# Fitting an antibody to the charged helix of NPH_5745

The site on the bacterial UPF0235 protein NPH_5745 poses an awkward chemical problem: its C-terminal helix mixes acids, a lysine and greasy side chains in a few turns. An antibody that covers it must replace the water around those charges with suitable partners. Every structure and outcome here is computed, and none comes from an assay.

Target: MPAQKKDAGVVIRVKVLPRSSRTEIVGKTDGIYRIKLTAPPVEGKANKALINFLAKKTGSPKQKIRIVKGEQSRNKTIRIENLSSDDILKYLNEE

Starting antibody Fv: VH: DVQLVESGGGLVQPGGSRKLSCSASGFTIRDSALHWVRQAPEKGLEWVAYIRPYTGKTYYADTVKGRFTISRDDPKNTLFLQMTSLRSEDTAMYYCVRNALTEDSSAMDFWGQGTTLTVSS VL: DIVMTQATSSVPVTPGESVSISCRSSKSLLYDNEVNFLYWFLQRPGQSPQLLIYRASERASGVPDRFSGSGSGTAFTLTISRLEAEDVGVYYCMQSAGTRYTFGAGTKLELK

In silico complex, binder last:
């Protein structure tokens, strides 16, 4: 039997900047992606907007993008699956 | 076991068309970025095209843009390269290549054996 | 496109020696001061290319520890210590930092 495989994916850290004029990644500082969202800082709306944005950006299905820490915080830890980590990082950096 | 088996090469006249195939097994091609990489006789490697997992967005080298189309058939687990307006400079071994699907993520971790296209009168 | 330059096209080698192969890029391959999108491949005579090193310095699965990668940004080195006869072939660097992938022209290791 082959060794047990780990699921492909990456964990990223995000700081959400709500109520912005546009949705975009504005930079990465100390390993944390700073992401502007147009959504208001009502947790359900901002979280949904963040997951939708990351799915569009990476091409990963929405159900494979999970907030694993900080669901009620602007500082979040997110798991993105179903793609290799090099692919996810490459797509996050595409303009 | 992972396998990538290219086919469809052979002799083609300049200006002609040819479709290369790459049958994949041991993994689901929809889940991986897939490339065509070619190597002209006694020359180095040249990246030709790739297709992104899931969305299927495609990217091409300038040397083939407008003439080549990369595509995949997810149910058949098969990658294609449709080539048109072939030139002698397109003569090469064509490799089907994938990006890693494991956590130790790497580009182009598995290469097929290649299929040879010869464009000559 | 990002141009990858391997200045040396051929290096005569003897088994047992240590050898280094250089690669330079026209643009930094370093993402966020952490990850270099630089890869090394070996193509042995009559074979398909094989991935040796990813992210500039990480050995691919099954690659012997005599292969090591170093460098960052725009300058990279592959070092083969205690070279074996089976290590002859053409070594290519490649980048995945740009929208399109590009290879260096290759450096051939040949037995003296």
């Amino acid at each position: 039997m082959p060794a047990q495989k780990k699921d492909a994916g990456v964990v990223i850290r995000v700081k959400v900047l709500p109520r912005s004029s546009r949705t975009e990644i504005v930079g990465k500082t100390d390993g944390i992606y700073r992401i502007k969202l147009t959504a208001p800082p009502v947790e359900g709306k901002a979280n949904k907007a963040l997951i939708n944005f990351l799915a569009k950006k990476t091409g990963s299905p929405k159900q494979k993008i999970r907030i694993v820490k900080g669901e009620q915080s602007r500082n979040k830890t997110i798991r993105i699956e179903n793609l290799s980590s090099d692919d996810i990082l490459k797509y996050l950096n595409e303009e | 076991d992972v396998q990538l088996v290219e086919s469809g090469g052979g002799l083609v006249q300049p200006g002609g068309s040819r479709k290369l195939s790459c049958s994949a097994s041991g993994f689901t091609i929809r889940d991986s970025a897939l490339h065509w990489v070619r190597q002209a006789p006694e020359k180095g490697l040249e990246w030709v095209a790739y297709i992104r997992p899931y969305t299927g967005k495609t990217y091409y080298a300038d040397t083939v843009k407008g003439r080549f189309t990369i595509s995949r058939d997810d149910p058949k687990n098969t990658l294609f390269l449709q080539m048109t307006s072939l030139r002698s400079e397109d003569t090469a071994m064509y490799y089907c290549v994938r990006n890693a699907l494991t956590e130790d993520s790497s580009a182009m971790d598995f290469w097929g054996q290649g299929t040879t296209l010869t464009v000559s009168s | 496109d990002i141009v990858m330059t391997q200045a040396t096209s051929s290096v005569p080698v003897t088994p047992g020696e240590s050898v280094s192969i250089s690669c330079r890029s026209s643009k930094s391959l370093l993402y966020d001061n952490e990850v270099n999108f630089l890869y090394w491949f070996l193509q042995r005579p009559g074979q398909s290319p094989q991935l040796l090193i990813y992210r500039a310095s990480e050995r691919a699965s099954g690659v012997p520890d005599r292969f090591s990668g170093s460098g960052s940004g725009t300058a990279f080195t592959l070092t083969i210590s205690r070279l074996e006869a089976e290590d002859v072939g053409v070594y290519y660097c490649m980048q995945s930092a740009g929208t399109r992938y590009t290879f260096g022209a290759g450096t051939k290791l040949e037995l003296k």

Numbering runs sequentially along each chain. Each design is built on, and compared with, the best one so far, which I call the reference.

## The heavy-chain loops along the helix

We begin with heavy-chain A33Y, at an alanine that only grazes target Asp87 and Tyr91. The swap is predicted to leave the complex about as stable as before. The tyrosine rests against Asp87 and hydrogen-bonds to Tyr91, but the pose shifts and hydrogen bonds elsewhere to Asp86 and Asp87 disappear, probably cancelling the gain.

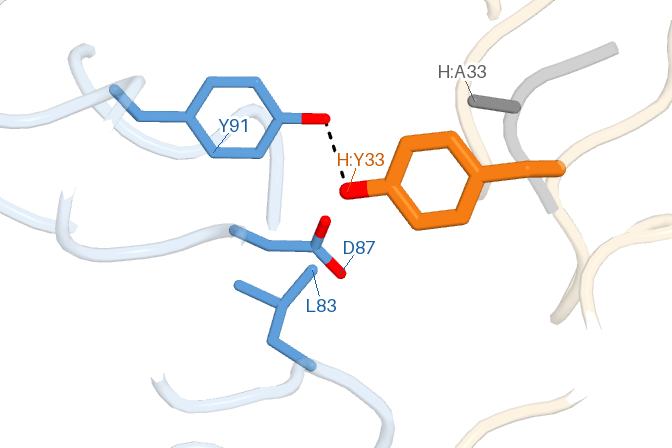
Heavy-chain A33Y near target Leu83, Asp87 and Tyr91, with the old side chain gray, the new one orange and target residues blue. These views use one predicted model apiece and draw its polar contacts as dashes; only those that persist from model to model count as bonds in the text.

Next come heavy-chain P53A and E103D. The proline lies against target Leu83 and Tyr91, while the glutamate skims Asp7, Gly9 and Ser85. Modelled binding is essentially unaffected. Ala53 gives up most of its packing, and Asp103 reaches target Ala8 and the Gly9 backbone, perhaps an even trade.

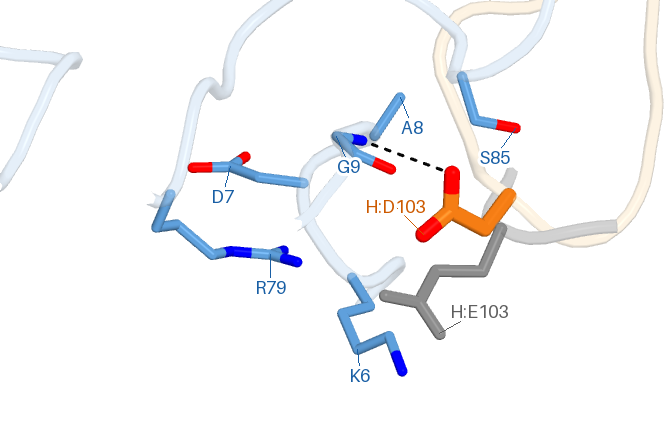
Heavy-chain E103D beside target Asp7, Ala8, Gly9 and Ser85.

Heavy-chain R52W comes with light-chain S96Y. The arginine hydrogen-bonds to the target's Thr58 backbone, leans on Tyr91 and pairs with Glu94; the serine makes a backbone hydrogen bond to Lys90. The pair is expected to weaken the complex greatly. No reliable pose emerges, and either bulky ring could be responsible.

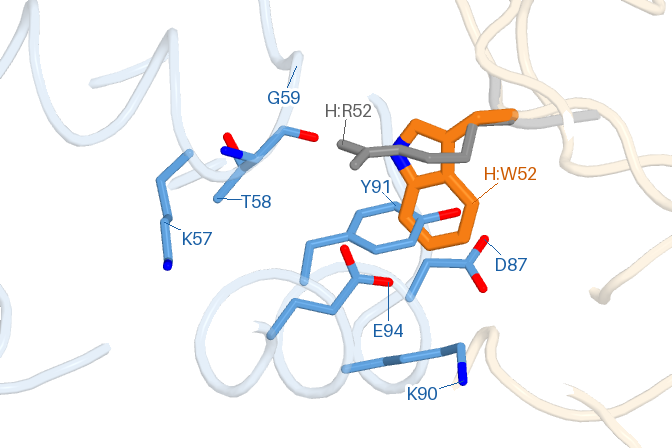
Heavy-chain R52W laid onto the earlier pose, near target Thr58, Tyr91 and Glu94.

Heavy-chain L101F and S105A replace a leucine that brushes target Ala8 and a serine that sits along Ser84 to Asp86, bonding to the Asp86 backbone. Against the reference, predicted binding is diminished. The placement becomes uncertain, so I cannot separate added bulk from the missing hydroxyl.

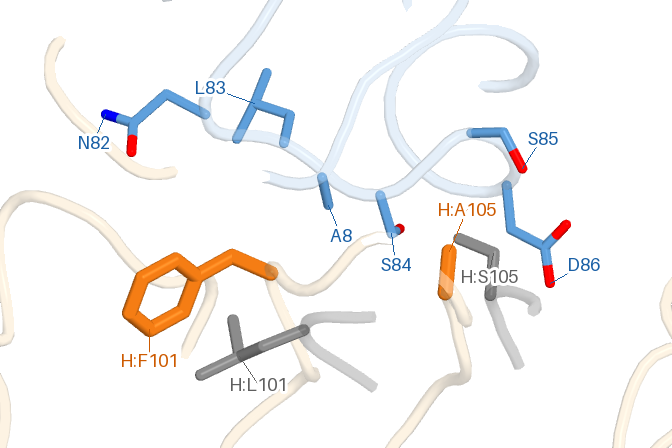
Heavy-chain S105A and L101F near target Ala8 and Asn82 to Asp86.

Heavy-chain R52Y alone changes the arginine that links target Thr58, Tyr91 and Glu94. This design falls far below the reference in prediction, with no dependable pose. Tyrosine could still pack, but it probably cannot replace a cation that serves both backbone and a carboxylate.

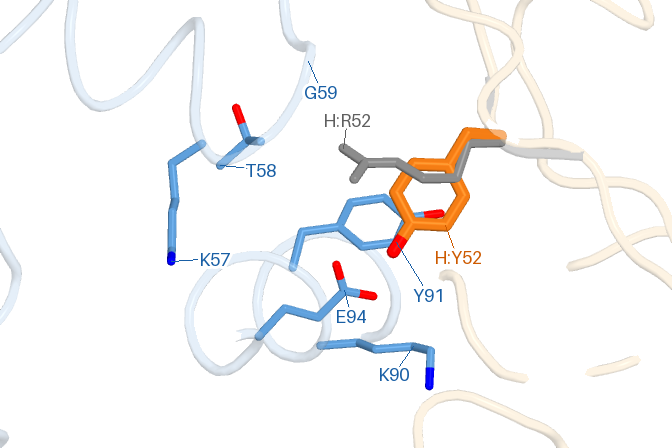
Heavy-chain R52Y laid onto the earlier pose, near target Thr58, Tyr91 and Glu94.

## CDR-H3 and the neighbouring loops

Heavy-chain D104L replaces an aspartate with no lasting target contact. The swap is predicted to stabilize the complex, and it becomes the reference. The pose shifts: Leu104 bonds backbone to backbone with target Asp86, and heavy-chain Leu101 settles against Asn82 and Leu83, although some earlier hydrogen bonds go. Removing an acid near target Asp86 and Asp87 plausibly lets the loop approach.

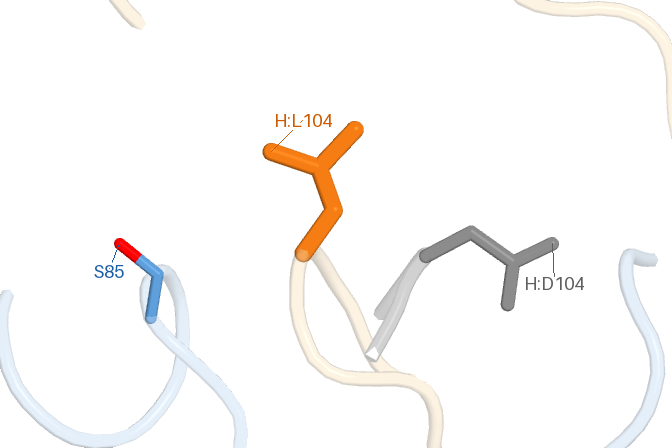
Heavy-chain D104L beside target Ser85.

Heavy-chain R52Y returns in this new setting, where the arginine also bonds to the target's Lys57 backbone. Interaction is strongly disfavoured in the model. Again no trustworthy pose forms, suggesting that both arrangements depend on the arginine.

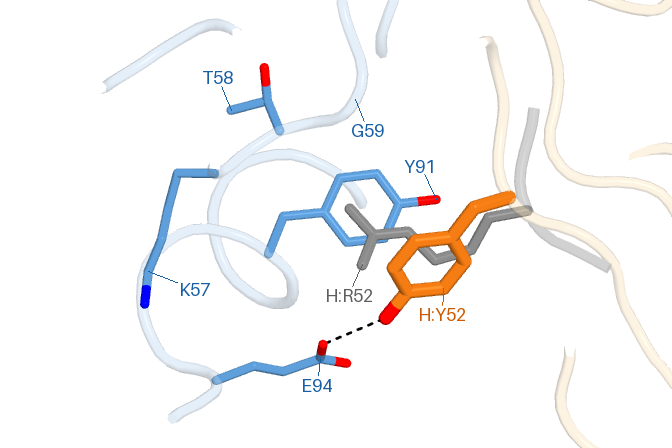
Heavy-chain R52Y near target Lys57, Thr58, Tyr91 and Glu94.

Heavy-chain L101F now joins light-chain Y31D. The leucine bonds through its backbone to target Lys5 and lies along Asn82 to Ser84; the tyrosine covers Leu89 and Asn93. The expected complex is much weaker, and its geometry is unresolved. Crowding by phenylalanine and an acid facing Leu89 are both plausible causes.

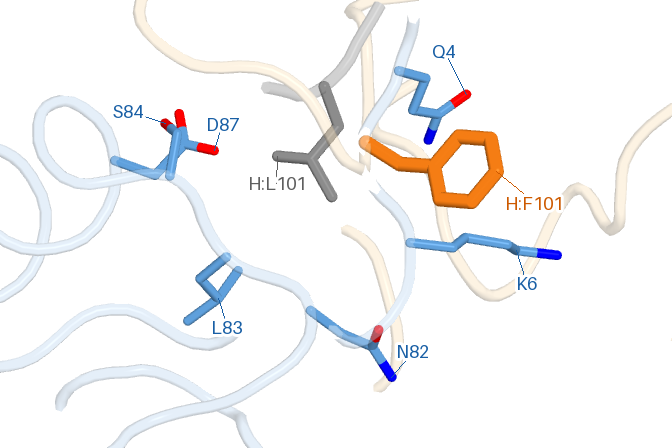
Heavy-chain L101F laid onto the earlier pose, near target Gln4 and Asn82 to Ser84.

The same positions, with the same contacts, next receive heavy-chain L101T and light-chain Y31F. Predicted binding improves, and both swaps enter the reference. Thr101 keeps only target Ser84, while Phe31 extends across Leu89, Lys90 and Asn93. Light-chain Glu34 also pairs with target Lys28, and light-chain Ser96 gains a bond to Lys90. A smaller loop residue and a nonpolar ring may seat better, but neither can be credited alone.

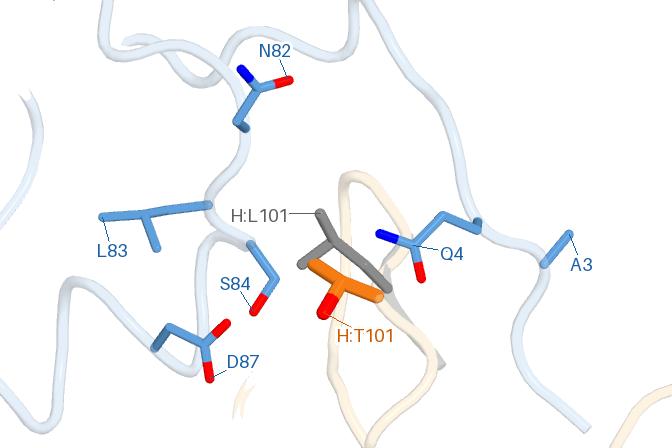
Heavy-chain L101T near target Asn82, Leu83 and Ser84.

Heavy-chain L104D restores the acid where leucine makes its backbone bond to target Asp86. The design is computed to underperform the reference by a wide margin. The pose moves, Asp104 lies against target Lys5, and the backbone bond from heavy-chain Glu103 to Ser85 is lost too. This supports the idea that the helix's acidic end repels an aspartate here.

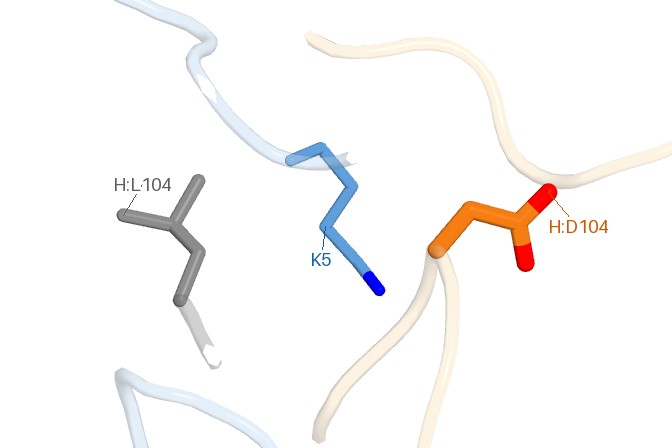
Heavy-chain L104D near target Lys5, with the old binder laid onto the new pose.

## The Lys28 flank and the paired aspartates

Light-chain D32H changes a residue that forms a salt bridge with target Lys28 and touches Leu89. The predicted result is a large destabilization. His32 bonds to target Asn93 instead, the pose shifts, and CDR-H3 loses hydrogen bonds to Ser85, Asp86 and Asp87. That distant disruption may matter more than the missing salt bridge.

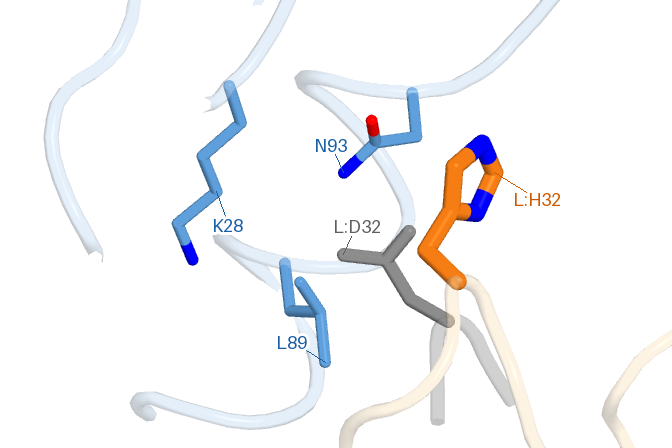
Light-chain D32H among target Lys28, Leu89 and Asn93.

Heavy-chain S106D replaces a serine that hydrogen-bonds to target Asp87. Under this swap, modelled interaction is disfavoured. Asp106 finds a salt bridge with target Lys90, but also sits close to Asp86 and Asp87, whose repulsion probably outweighs it.

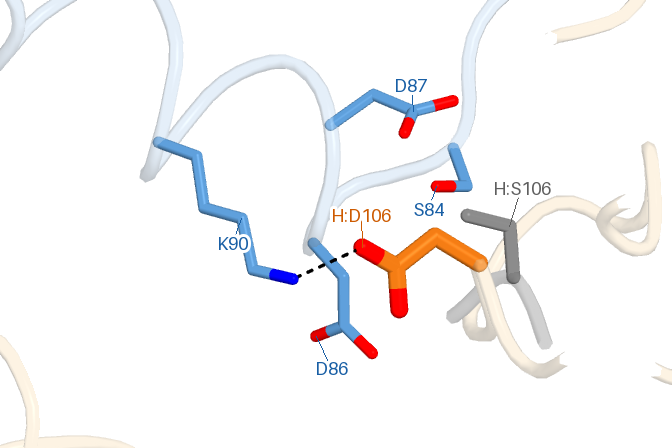
Heavy-chain S106D near target Asp86, Asp87 and Lys90.

Heavy-chain L104S puts a small neutral residue at the backbone link to target Asp86. It is expected to weaken the complex. The link survives, but heavy-chain Ser105 loses its packing on Asp86 and Ser106 its bond to Asp87. Lacking a charge is apparently not enough; leucine may also help shape the loop.

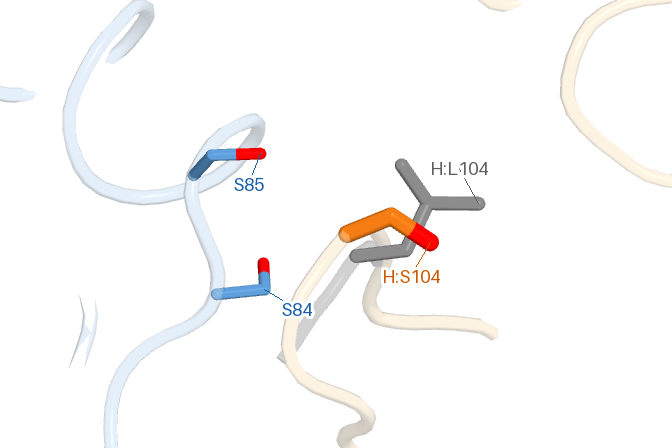
Heavy-chain L104S beside target Ser84 and Ser85.

Heavy-chain P53N accompanies light-chain D32K. The proline now only skirts target Gly59, Leu83 and Tyr91, while the aspartate pairs with Lys28 and touches Leu89. Predicted binding hardly changes, so neither is kept. Asn53 bonds to the target's Asn82 backbone, and Lys32 lies along Leu89 and Asn93. Light-chain Glu34 gains packing on Lys28, perhaps making the old salt bridge dispensable.

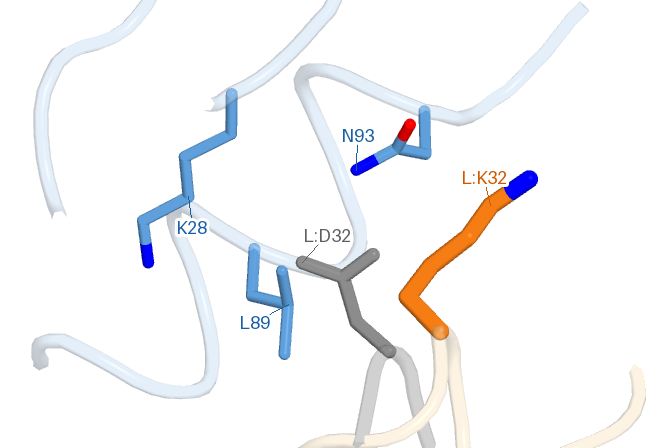
Light-chain D32K among target Lys28, Leu89 and Asn93.

## The loops around the helix

Light-chain S61K alters a serine with no persistent target contact in this reference. Its computed standing matches the reference. The lysine finds no steady partner either, and presumably stays in solvent.

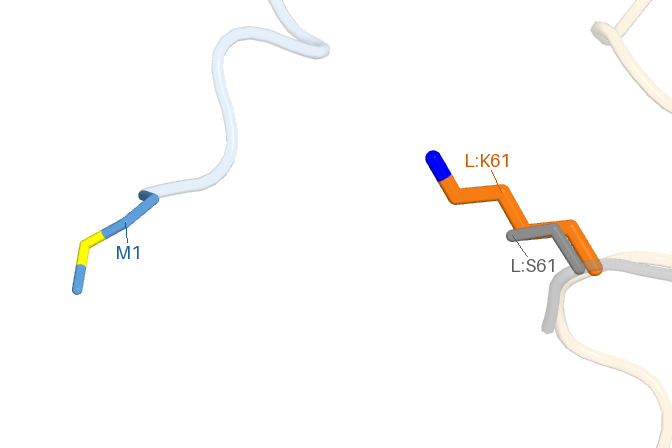
Light-chain S61K near target Met1.

Heavy-chain A100S and T101V change an alanine without regular contacts and the threonine against target Ser84. Predicted stability stays about the same. Ser100 grazes target Met1 and Val101 adds Leu83. Valine resembles threonine in shape, so size may count for more than the hydroxyl.

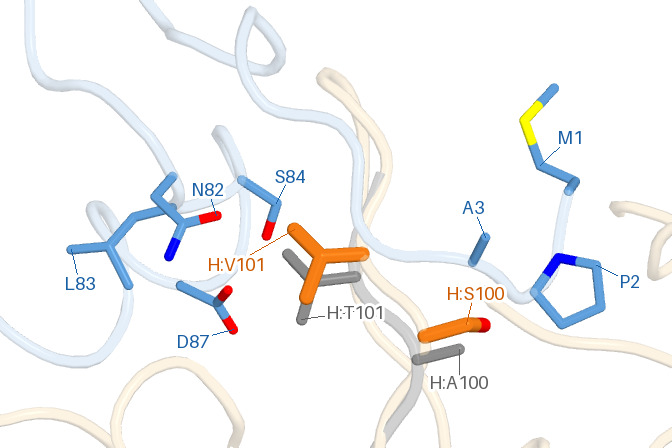
Heavy-chain T101V and A100S near target Met1, Leu83 and Ser84.

Heavy-chain Y54F and S105D each remove a hydroxyl. The tyrosine lies on target Gly59, Pro61 and Asn82 and hydrogen-bonds to Asn82; the serine bonds to and rests on Asp86. Modelled interaction is heavily disfavoured, with no credible pose. An acid facing Asp86 is a natural suspect, but the tyrosine's lost bond could also contribute.

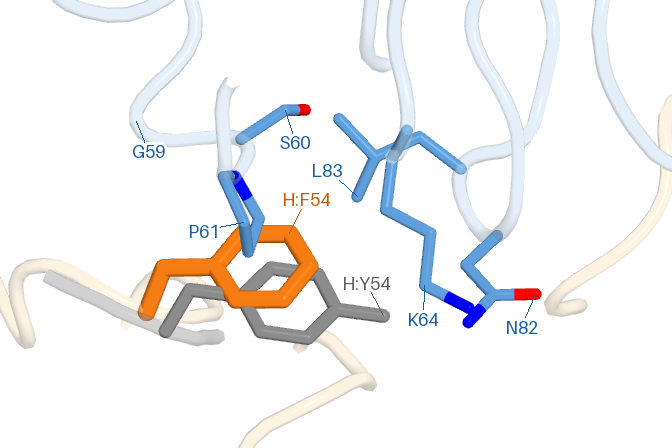
Heavy-chain Y54F near target Gly59, Pro61 and Asn82.

Heavy-chain T55R comes with light-chain D32K. The threonine touches target Gly59, and the aspartate contacts Lys28 and Leu89. The pair is expected to strengthen the complex, and both are kept. Arg55 adds a backbone-to-backbone bond with Gly59, and Lys32 rests on target Asn93. Heavy-chain Tyr54 reaches target Lys64, and light-chain Glu34 packs against Lys28. The earlier neutral design with D32K hints that Arg55 matters, but neither swap is tested alone.

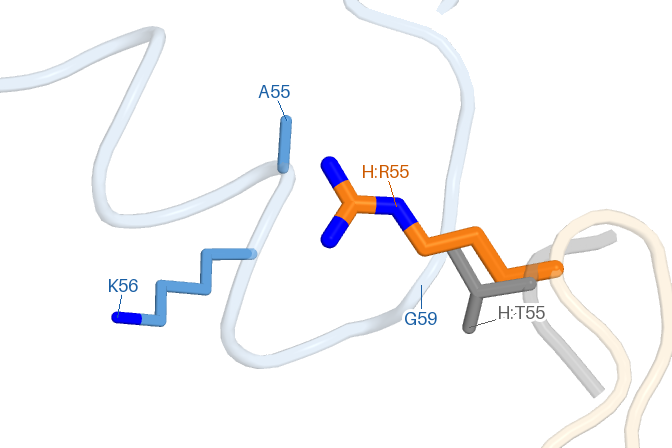
Heavy-chain T55R near target Ala55, Lys56 and Gly59.

## The assembled interface

The best design carries heavy-chain T55R, L101T and D104L with light-chain Y31F and D32K. Its interface is modelled with confidence, and its predicted binding is far better than the starting antibody's.

Final sequence: VH: DVQLVESGGGLVQPGGSRKLSCSASGFTIRDSALHWVRQAPEKGLEWVAYIRPYRGKTYYADTVKGRFTISRDDPKNTLFLQMTSLRSEDTAMYYCVRNATTELSSAMDFWGQGTTLTVSS VL: DIVMTQATSSVPVTPGESVSISCRSSKSLLFKNEVNFLYWFLQRPGQSPQLLIYRASERASGVPDRFSGSGSGTAFTLTISRLEAEDVGVYYCMQSAGTRYTFGAGTKLELK

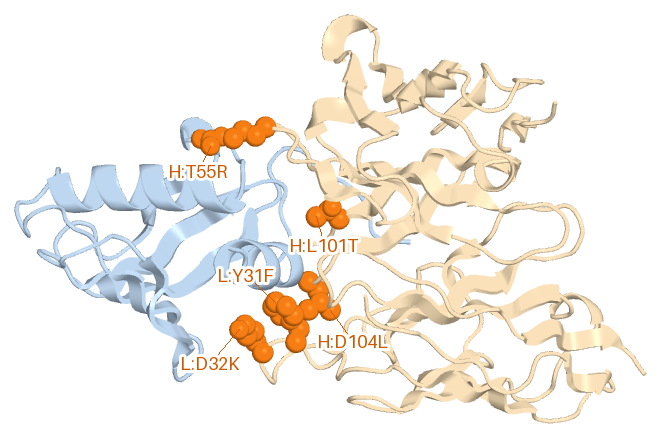
The final complex, with the target pale blue, the antibody pale orange and side chains that differ from the start as orange spheres.

## What this target wants

The predictions favour arginine at heavy-chain 52, joining the target's Lys57 and Thr58 backbone to Tyr91 and Glu94; every aromatic replacement tried fares badly. Beside it, the favoured design uses heavy-chain Tyr54 against Asn82 and Arg55 against Gly59.

At target Ser85 to Asp87, they favour backbone hydrogen bonds and neutral side chains: leucine at heavy-chain 104 and serines at 105 and 106, with light-chain Arg55 supplying the countercharge to Asp86. Avoid aspartate at heavy-chain 104 and 106, and probably 105. Threonine or valine suits heavy-chain 101, whereas both designs with phenylalanine there lose ground.

Along target Leu89 to Asn93, the models favour an aromatic ring at light-chain 31, with light-chain Ser96 and Tyr101 bonding to Lys90 and Glu34 pairing with Lys28. Light-chain 32 accommodates aspartate or, in the combinations tried, lysine, but histidine is best avoided.